# Substitutions in a nanobody against a TetR regulator

The target is a transcriptional regulator TetR C-terminal Proteobacteria type domain-containing protein from Erythrobacteraceae.

Target sequence: MRDHFTLRQIPSGALRDRLRVIGEAMVAFLSREEMIRFDRRIAAETEHEPEIGAAFLAAGPHRMKRNFGMLLAAMAEAGELALDDPELAAEQFASMCKGMGDIERRFGQPNDPAYNSKRIEGAVEVFCRAYAVDKCERN

Starting nanobody, numbered sequentially along the chain: QVQLVESGGGLVQPRGSLRLSCAASGFSSTIPRMSWYRQAPGKEREMVSTIYANPSYINYSDSVKGRFTISRDNAKNTVYLHMNSLKPEDTAVYYCNARTRSLNPWGQGTQVTVSS

Folding the sequences together gives this model.
Amino acid sequence: MRDHFTLRQIPSGALRDRLRVIGEAMVAFLSREEMIRFDRRIAAETEHEPEIGAAFLAAGPHRMKRNFGMLLAAMAEAGELALDDPELAAEQFASMCKGMGDIERRFGQPNDPAYNSKRIEGAVEVFCRAYAVDKCERN
Amino acid sequence: QVQLVESGGGLVQPRGSLRLSCAASGFSSTIPRMSWYRQAPGKEREMVSTIYANPSYINYSDSVKGRFTISRDNAKNTVYLHMNSLKPEDTAVYYCNARTRSLNPWGQGTQVTVSS
């Protein structure tokens, strides 16, 4: 069982569709019951042993942020995005896709799939308004 | 009017070093991404190195990795390319490029020639 999210394949298609696929995959992974239980256990154990939390972050969330930052930088190099900090942009997008759903899952409230989709679409829209290259400059 | 002006090119011996500079003017804020490209005679322009406003994220082409170092001075809106261990295949016109949401200007280029 995988205990952290990874991007193994780069999605294809239009920028907005690629970002949507990434957001959907991340939220689907985080919504699995075993991942929710694992998240709670790590948080509880970290209270008494901080090294457990540090190891979890290094192996999962921090690595994902770095890898997604590299993917966003590649999109910027292709002329699709104008980024000033690819890793921060990756964190911003991931945070918007999770929204309050991350906390709700941790505290035992199941997410509504339709609202997850709405949250992800909103994240894509906000992210593109901030970072997508204007159409007159795409060439 | 935005403008990019490269300088620092010249003729150099193999294994020598050069420092290129690109001064940017006319931009209203810190430029999100600045890059060096090069074009050798008969070849397509290729990326050499890219730096973002937050320099924790720097990219190098494989052919220059370990030999070239990009840096930037945000206060001067200037990007540098320190080229060490130069080889004849590094001979090219080197271009500075900037990318914002609306603009993608290029400099006019500076010639680097490494004698064979």
């Amino acid at each position: 069982m995988r205990d952290h999210f990874t991007l193994r394949q780069i999605p294809s298609g239009a920028l907005r569709d690629r970002l949507r696929v990434i957001g959907e995959a991340m939220v689907a992974f985080l919504s699995r019951e075993e991942m929710i239980r694992f998240d709670r256990r790590i948080a509880a154990e970290t209270e008494h042993e901080p090294e457990i939390g540090a190891a979890f972050l290094a192996a999962g969330p921090h690595r994902m942020k770095r890898n997604f930052g590299m993917l966003l930088a590649a999109m910027a190099e292709a002329g699709e995005l104008a980024l000033d900090d690819p890793e921060l942009a990756a964190e911003q997008f991931a945070s918007m896709c999770k929204g309050m759903g991350d906390i709700e899952r941790r505290f035992g409230q199941p997410n509504d799939p339709a609202y997850n989709s709405k949250r992800i679409e909103g994240a894509v829209e906000v992210f593109c308004r901030a970072y997508a290259v204007d159409k007159c400059e795409r060439n | 009017q935005v403008q990019l002006v490269e300088s620092g090119g010249g003729l150099v011996q193999p294994r020598g070093s050069l420092r290129l500079s690109c001064a940017a003017s006319g931009f209203s804020s810190t430029i999100p991404r600045m890059s060096w490209y090069r074009q050798a005679p008969g070849k397509e322009r290729e990326m050499v190195s890219t730096i973002y406003a937050n320099p924790s994220y720097i990219n190098y082409s494989d052919s220059v990795k370990g030999r070239f170092t990009i840096s930037r001075d945000n206060a001067k809106n200037t990007v540098y390319l320190h080229m060490n261990s130069l080889k004849p295949e590094d001979t090219a016109v080197y271009y500075c490029n900037a990318r914002t949401r609306s603009l993608n200007p290029w400099g006019q280029g500076t010639q680097v020639t490494v004698s064979s």

The structures and effects on binding below are predictions, presumably reasonable ones, and none has been measured.

## 1. R101F

What happens when R101F puts an aromatic ring in the binder's CDR3? The substitution is predicted to be harmful. R101 lies against target A82, forms a salt bridge with D134 and hydrogen-bonds to the backbones of R129, A132 and D134. With phenylalanine the nanobody cannot be placed reliably, perhaps because the ring offers neither charge nor hydrogen-bond donors.

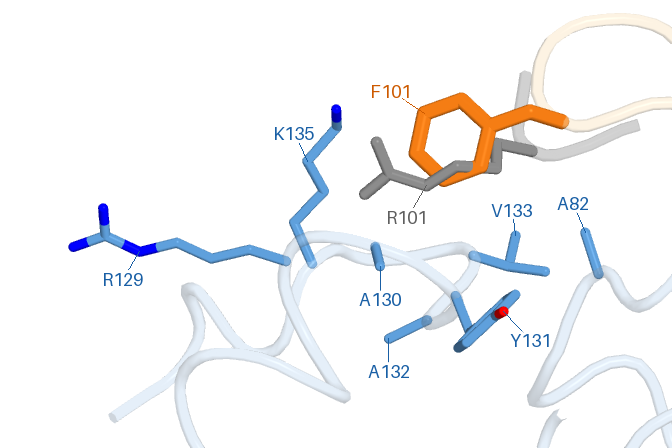
R101F, with the old side chain gray, the new one orange, and target residues including A82, R129 and A132 blue. In every panel, a dashed line is a polar contact in that particular model; a bond that most other predictions lack is treated as absent in the text.

## 2. R101F and L103E

Does R101F fare differently alongside L103E? The pair is also predicted to be deleterious relative to the start. L103, further along CDR3, has no lasting contact with the target, and the variant's binding position is uncertain. Glutamate at 103 evidently does not make up for losing the arginine.

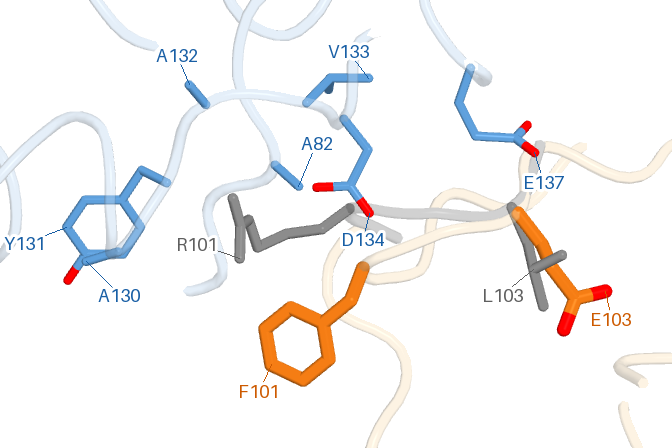
R101F and L103E, laid onto the earlier pose near target A132, D134 and E137.

## 3. R33V and T100Y

How about R33V in CDR1 with T100Y in CDR3? Together they are predicted to be harmful. R33 hydrogen-bonds to the backbone of target A76, while T100 only grazes target A82 and V133. No dependable complex emerges for the variant, and this step cannot tell us which substitution is responsible.

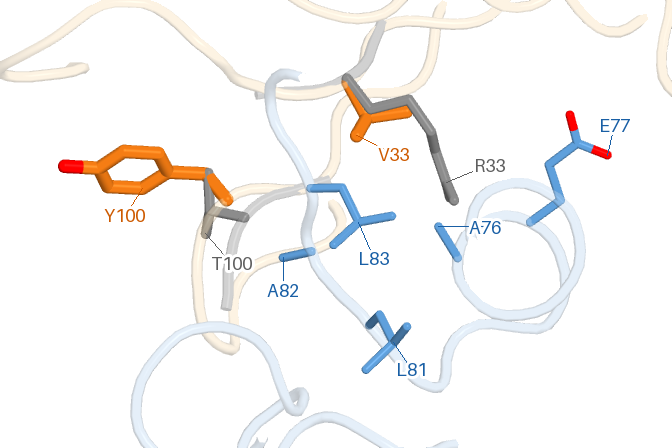
R33V and T100Y, overlaid on the earlier pose beside target A76, E77 and A82.

## 4. A53P

What does a proline do in CDR2, as A53P? It is predicted to be neutral, and the starting design stays. Proline keeps alanine's packing against target D84, but their backbone hydrogen bond disappears. The neighbors adjust: binder Y52 replaces P32 against target D84, and binder S56 replaces N54 in hydrogen-bonding to target D85. These exchanges may roughly cancel.

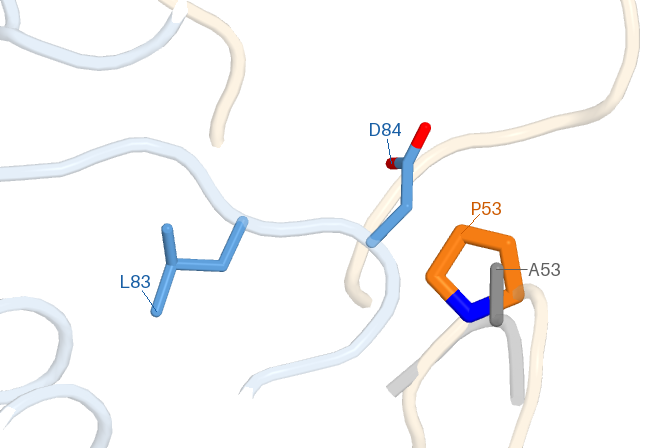
A53P beside target L83 and D84.

## 5. N54D and N104H

Suppose we combine N54D in CDR2 with N104H in CDR3? The combination is predicted to be deleterious. N54 pairs its backbone with that of target D84 and hydrogen-bonds to D85, whereas N104 has no regular target partner. The variant has no settled placement. Repulsion between the new aspartate and the two target aspartates is plausible, though N54D is not tested alone.

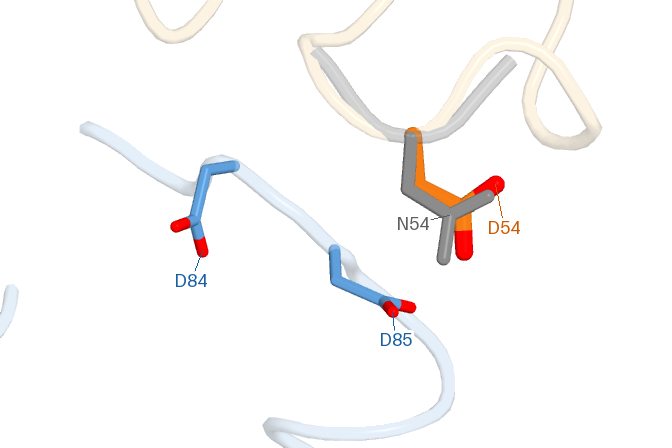
N54D, superimposed on the earlier pose next to target D84 and D85.

## 6. R101K

Does swapping one positive residue for another, R101K, matter? It is predicted to be beneficial, and this becomes the best design so far. Lysine keeps the bonds to target A132 and D134, adds a salt bridge to E137 and rests against A130 and A132. It gives up target A82 and R129, and binder Y52 stops packing against target A73. The slimmer side chain may simply fit better beside these acidic residues.

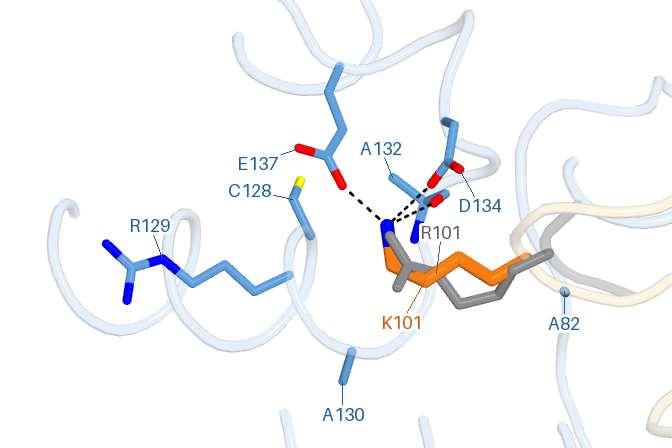
R101K among target A130, A132, D134 and E137.

## 7. N54G

With K101 in place, what if N54G removes a CDR2 side chain? The step is predicted to be harmful. Glycine preserves the backbone hydrogen bond with target D84 but loses both the hydrogen bond and the packing with D85. This suggests that asparagine's side chain contributes something beyond the backbone pairing.

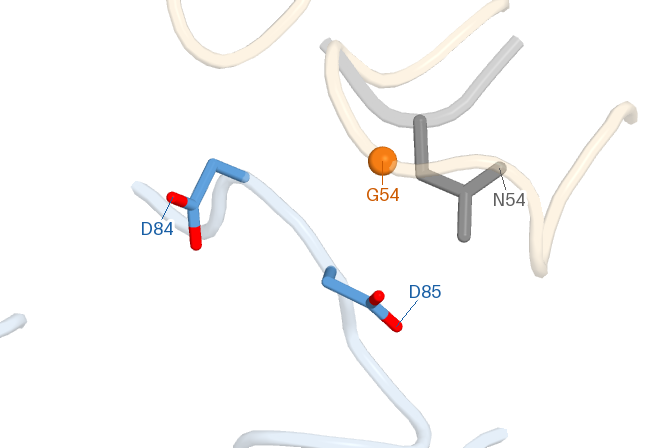
N54G opposite target D84 and D85.

## 8. K101D

What follows from reversing a CDR3 charge with K101D? It is predicted to be strongly deleterious. Lysine forms salt bridges with target D134 and E137, and with aspartate no trustworthy binding position remains. The likely reason is that a negative side chain now faces a negative patch, turning attraction into repulsion.

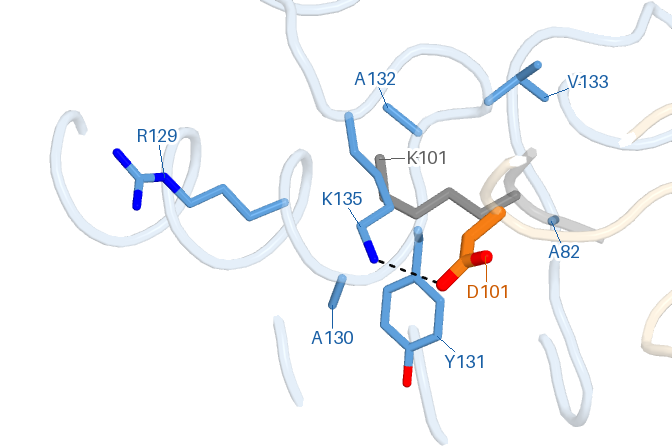
K101D near target R129, A130, A132 and K135.

## 9. Y52N and K101W

And if Y52N takes a ring out of CDR2 while K101W adds one to CDR3? This is predicted to be very harmful. Y52 lies against target L83 and P86 and hydrogen-bonds to the backbone of A73, while K101 supplies the salt bridges. The variant cannot be positioned with confidence, which could reflect lost packing, lost charge or both.

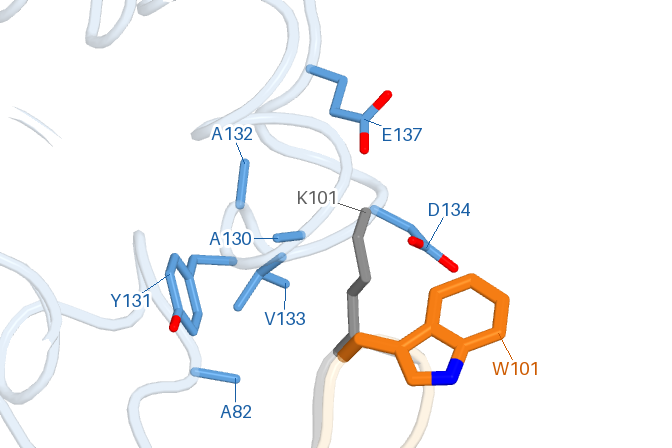
K101W, laid onto the earlier pose by target A132, D134 and E137.

## 10. T100N

How much does the small polar exchange T100N change? A great deal: it is predicted to be severely deleterious. T100, in CDR3, only brushes target A82 and V133, yet asparagine leaves the complex uncertain. The contacts do not explain this, although threonine might help shape the loop that presents K101.

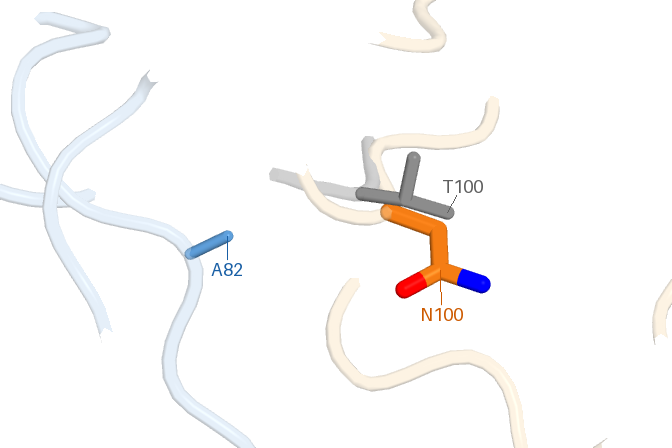
T100N, overlaid on the earlier pose near target A82.

## 11. P32I

What about exchanging one nonpolar CDR1 residue for another, P32I? The substitution is predicted to be highly harmful. P32 sits against the target loop at A82, L83 and D84, and the isoleucine variant finds no reliable placement. Proline's compact ring may suit this surface, or its restricted backbone may hold CDR1 in shape.

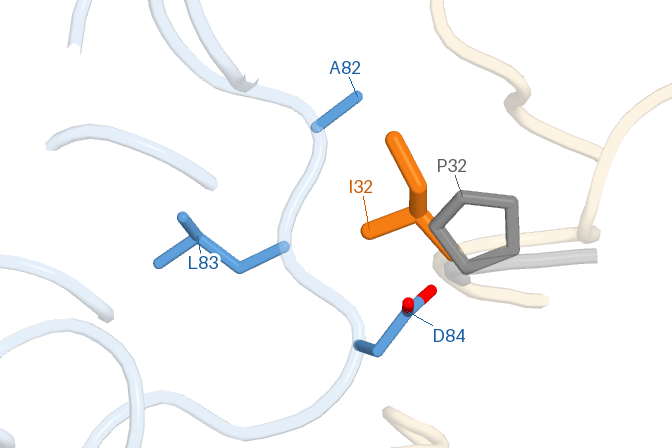
P32I, superimposed on the earlier pose against target A82, L83 and D84.

## 12. R33L

One position along, what does R33L do? It is predicted to be helpful, and it joins K101 in the best design so far. Arginine's hydrogen bond to the backbone of target A76 gives way to a glancing contact. Elsewhere, binder Y52 regains packing with target A73, Y57 meets target D85, and K101 bonds to the backbone of target R129, while R99 leaves target A82. Since leucine itself touches so little, it may help by letting its neighbors settle.

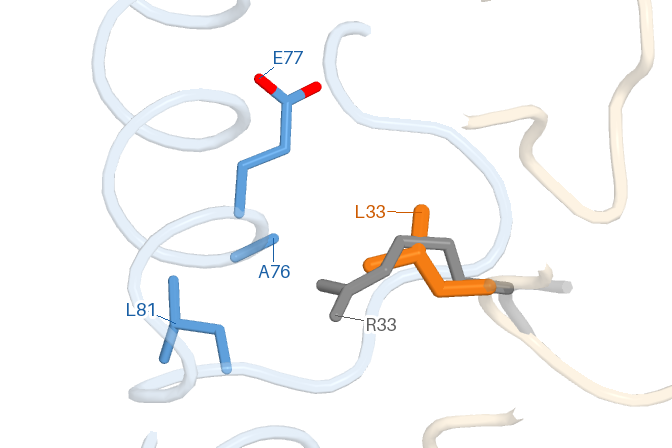
R33L beside target A76, E77 and L81.

## 13. K101R

Now that L33 is present, how does going back with K101R fare? It is predicted to be strongly deleterious. Arginine makes the same backbone bonds as lysine and reaches both target D134 and E137, but loses the packing against R129 and A130. Binder R99 also leaves target V133, Y57 trades target D85 for M70, and P32 gains target D84. These shifts hardly explain so large a loss, but they show that reaching E137 is not the whole of lysine's advantage.

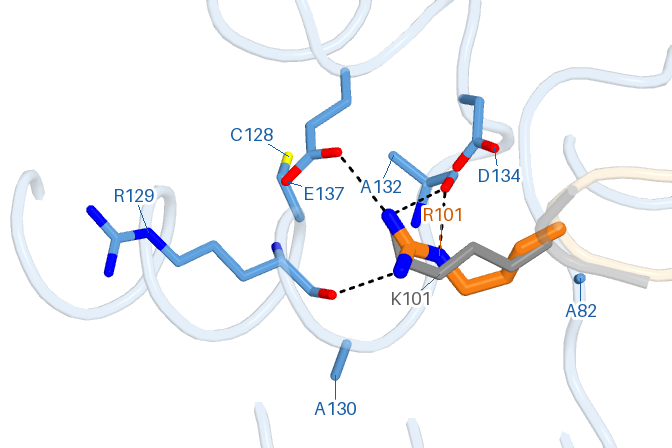
K101R among target R129, A130, D134 and E137.

## 14. A53G and K101R

What if A53G accompanies K101R? The pair is predicted to be harmful. Glycine scarcely reaches target D84, where alanine packs. Arginine again keeps the polar contacts, now leaning on target Y131 instead of R129 and A130, and binder L33 replaces Y52 against target A76. The loss is smaller than with K101R alone, so glycine may soften it, though the contacts do not show how.

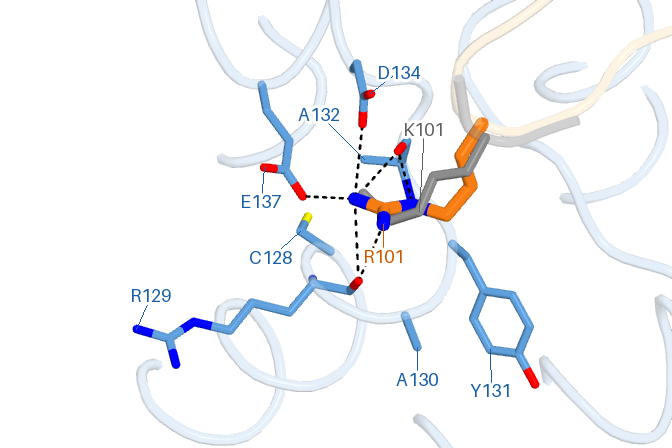
K101R near target Y131, A132, D134 and E137.

## 15. L33Y and I58T

How do L33Y in CDR1 and I58T in CDR2 work together? They are predicted to be deleterious. Y33 presses against target E77, while binder Y52 loses its hydrogen bond to that glutamate and K101 gains one to the backbone of target C128. Position 58 has no persistent target contact either way. The larger ring may disturb its neighbors, or threonine may alter CDR2, and the two cannot be separated here.

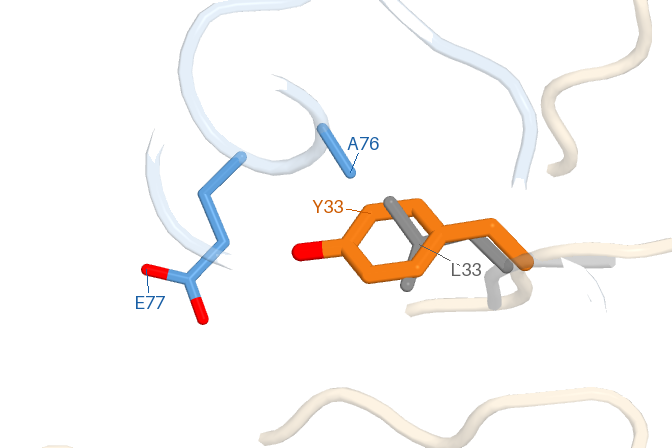
L33Y beside target A76 and E77.

## 16. N59D

What comes of N59D, which keeps a CDR2 side chain's shape but adds a charge? It is predicted to be very harmful. N59 touches and hydrogen-bonds to target E77, and with aspartate the binding position becomes doubtful. Aspartate lacks the amide's hydrogen-bond donor and would probably repel the glutamate.

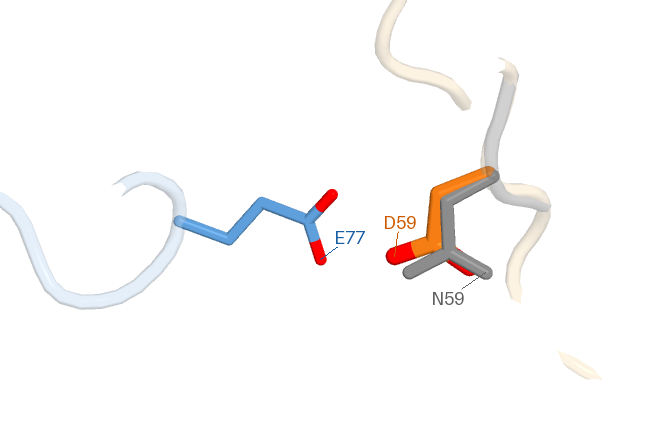
N59D, laid onto the earlier pose facing target E77.

## 17. Y57A

What happens when Y57A trims a CDR2 ring to a methyl group? The step is predicted to be severely deleterious. Y57 covers target D85, P86 and E87, where a loop enters a helix, and hydrogen-bonds to D85. The variant yields no convincing complex, presumably because alanine is too small to span that surface.

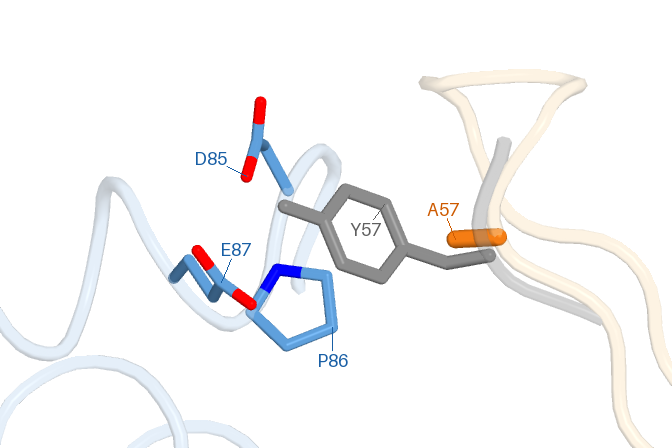
Y57A, overlaid on the earlier pose by target D85, P86 and E87.

## 18. Y52F and P55E

How does CDR2 respond to Y52F with P55E? The pair is predicted to be beneficial, and both are kept. F52 loses tyrosine's hydrogen bonds to target A73 and E77 but still nestles against A73, A76, E77, L83 and P86. Binder T50 now hydrogen-bonds to target E77, while Y57 stops packing against target D85 and R99 leaves target V133. Position 55 makes no lasting contact before or after. T50 may be taking over from the lost hydroxyl, but neither substitution can be credited alone.

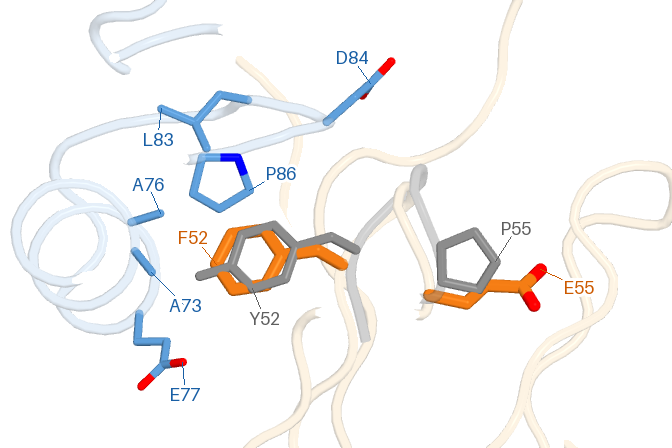
Y52F and P55E with target A73, A76, E77, L83, D84 and P86.

## The resulting design

The best design overall carries R33L, Y52F, P55E and R101K. It is predicted to be far better than the start, and its interface is modelled with confidence.

Final sequence: QVQLVESGGGLVQPRGSLRLSCAASGFSSTIPLMSWYRQAPGKEREMVSTIFANESYINYSDSVKGRFTISRDNAKNTVYLHMNSLKPEDTAVYYCNARTKSLNPWGQGTQVTVSS

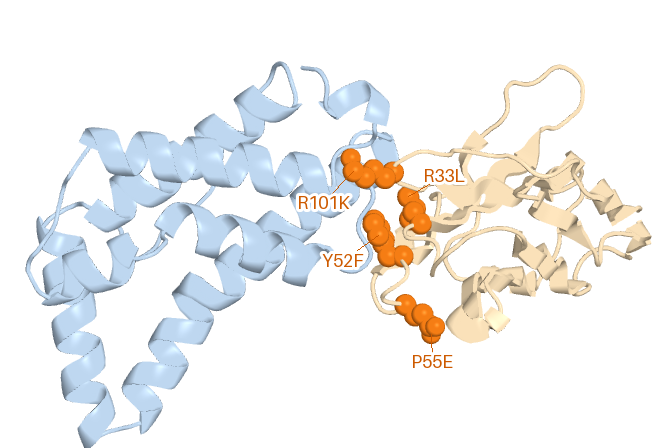
The whole final complex, with the target pale blue, the binder pale orange and side chains that differ from the start as orange spheres.

## What does this target want from a binder?

In CDR3, the predictions favor lysine at 101, pairing with target D134 and E137 and bonding to the nearby backbone. Arginine does less well despite its charge. Threonine is worth keeping at 100, although it makes little contact.

In CDR2, they favor aromatic rings at 52 and 57, the first against target A73, A76, E77, L83 and P86, the second over P86 and E87. Uncharged hydrogen-bonding residues suit the acidic groups, with N54 at target D84 and D85, and T50 and N59 at target E77. Position 53 accepts alanine or, in the starting design, proline. In CDR1, they favor proline at 32 against target A82 and L83, and leucine over arginine at 33.

The predictions argue against negative charge facing the target's acids, at 59, 101 and possibly 54, though the final design carries it at 55, which has no steady target contact. They also discourage an aromatic ring at 101 and stripping the side chain from 54 or 57.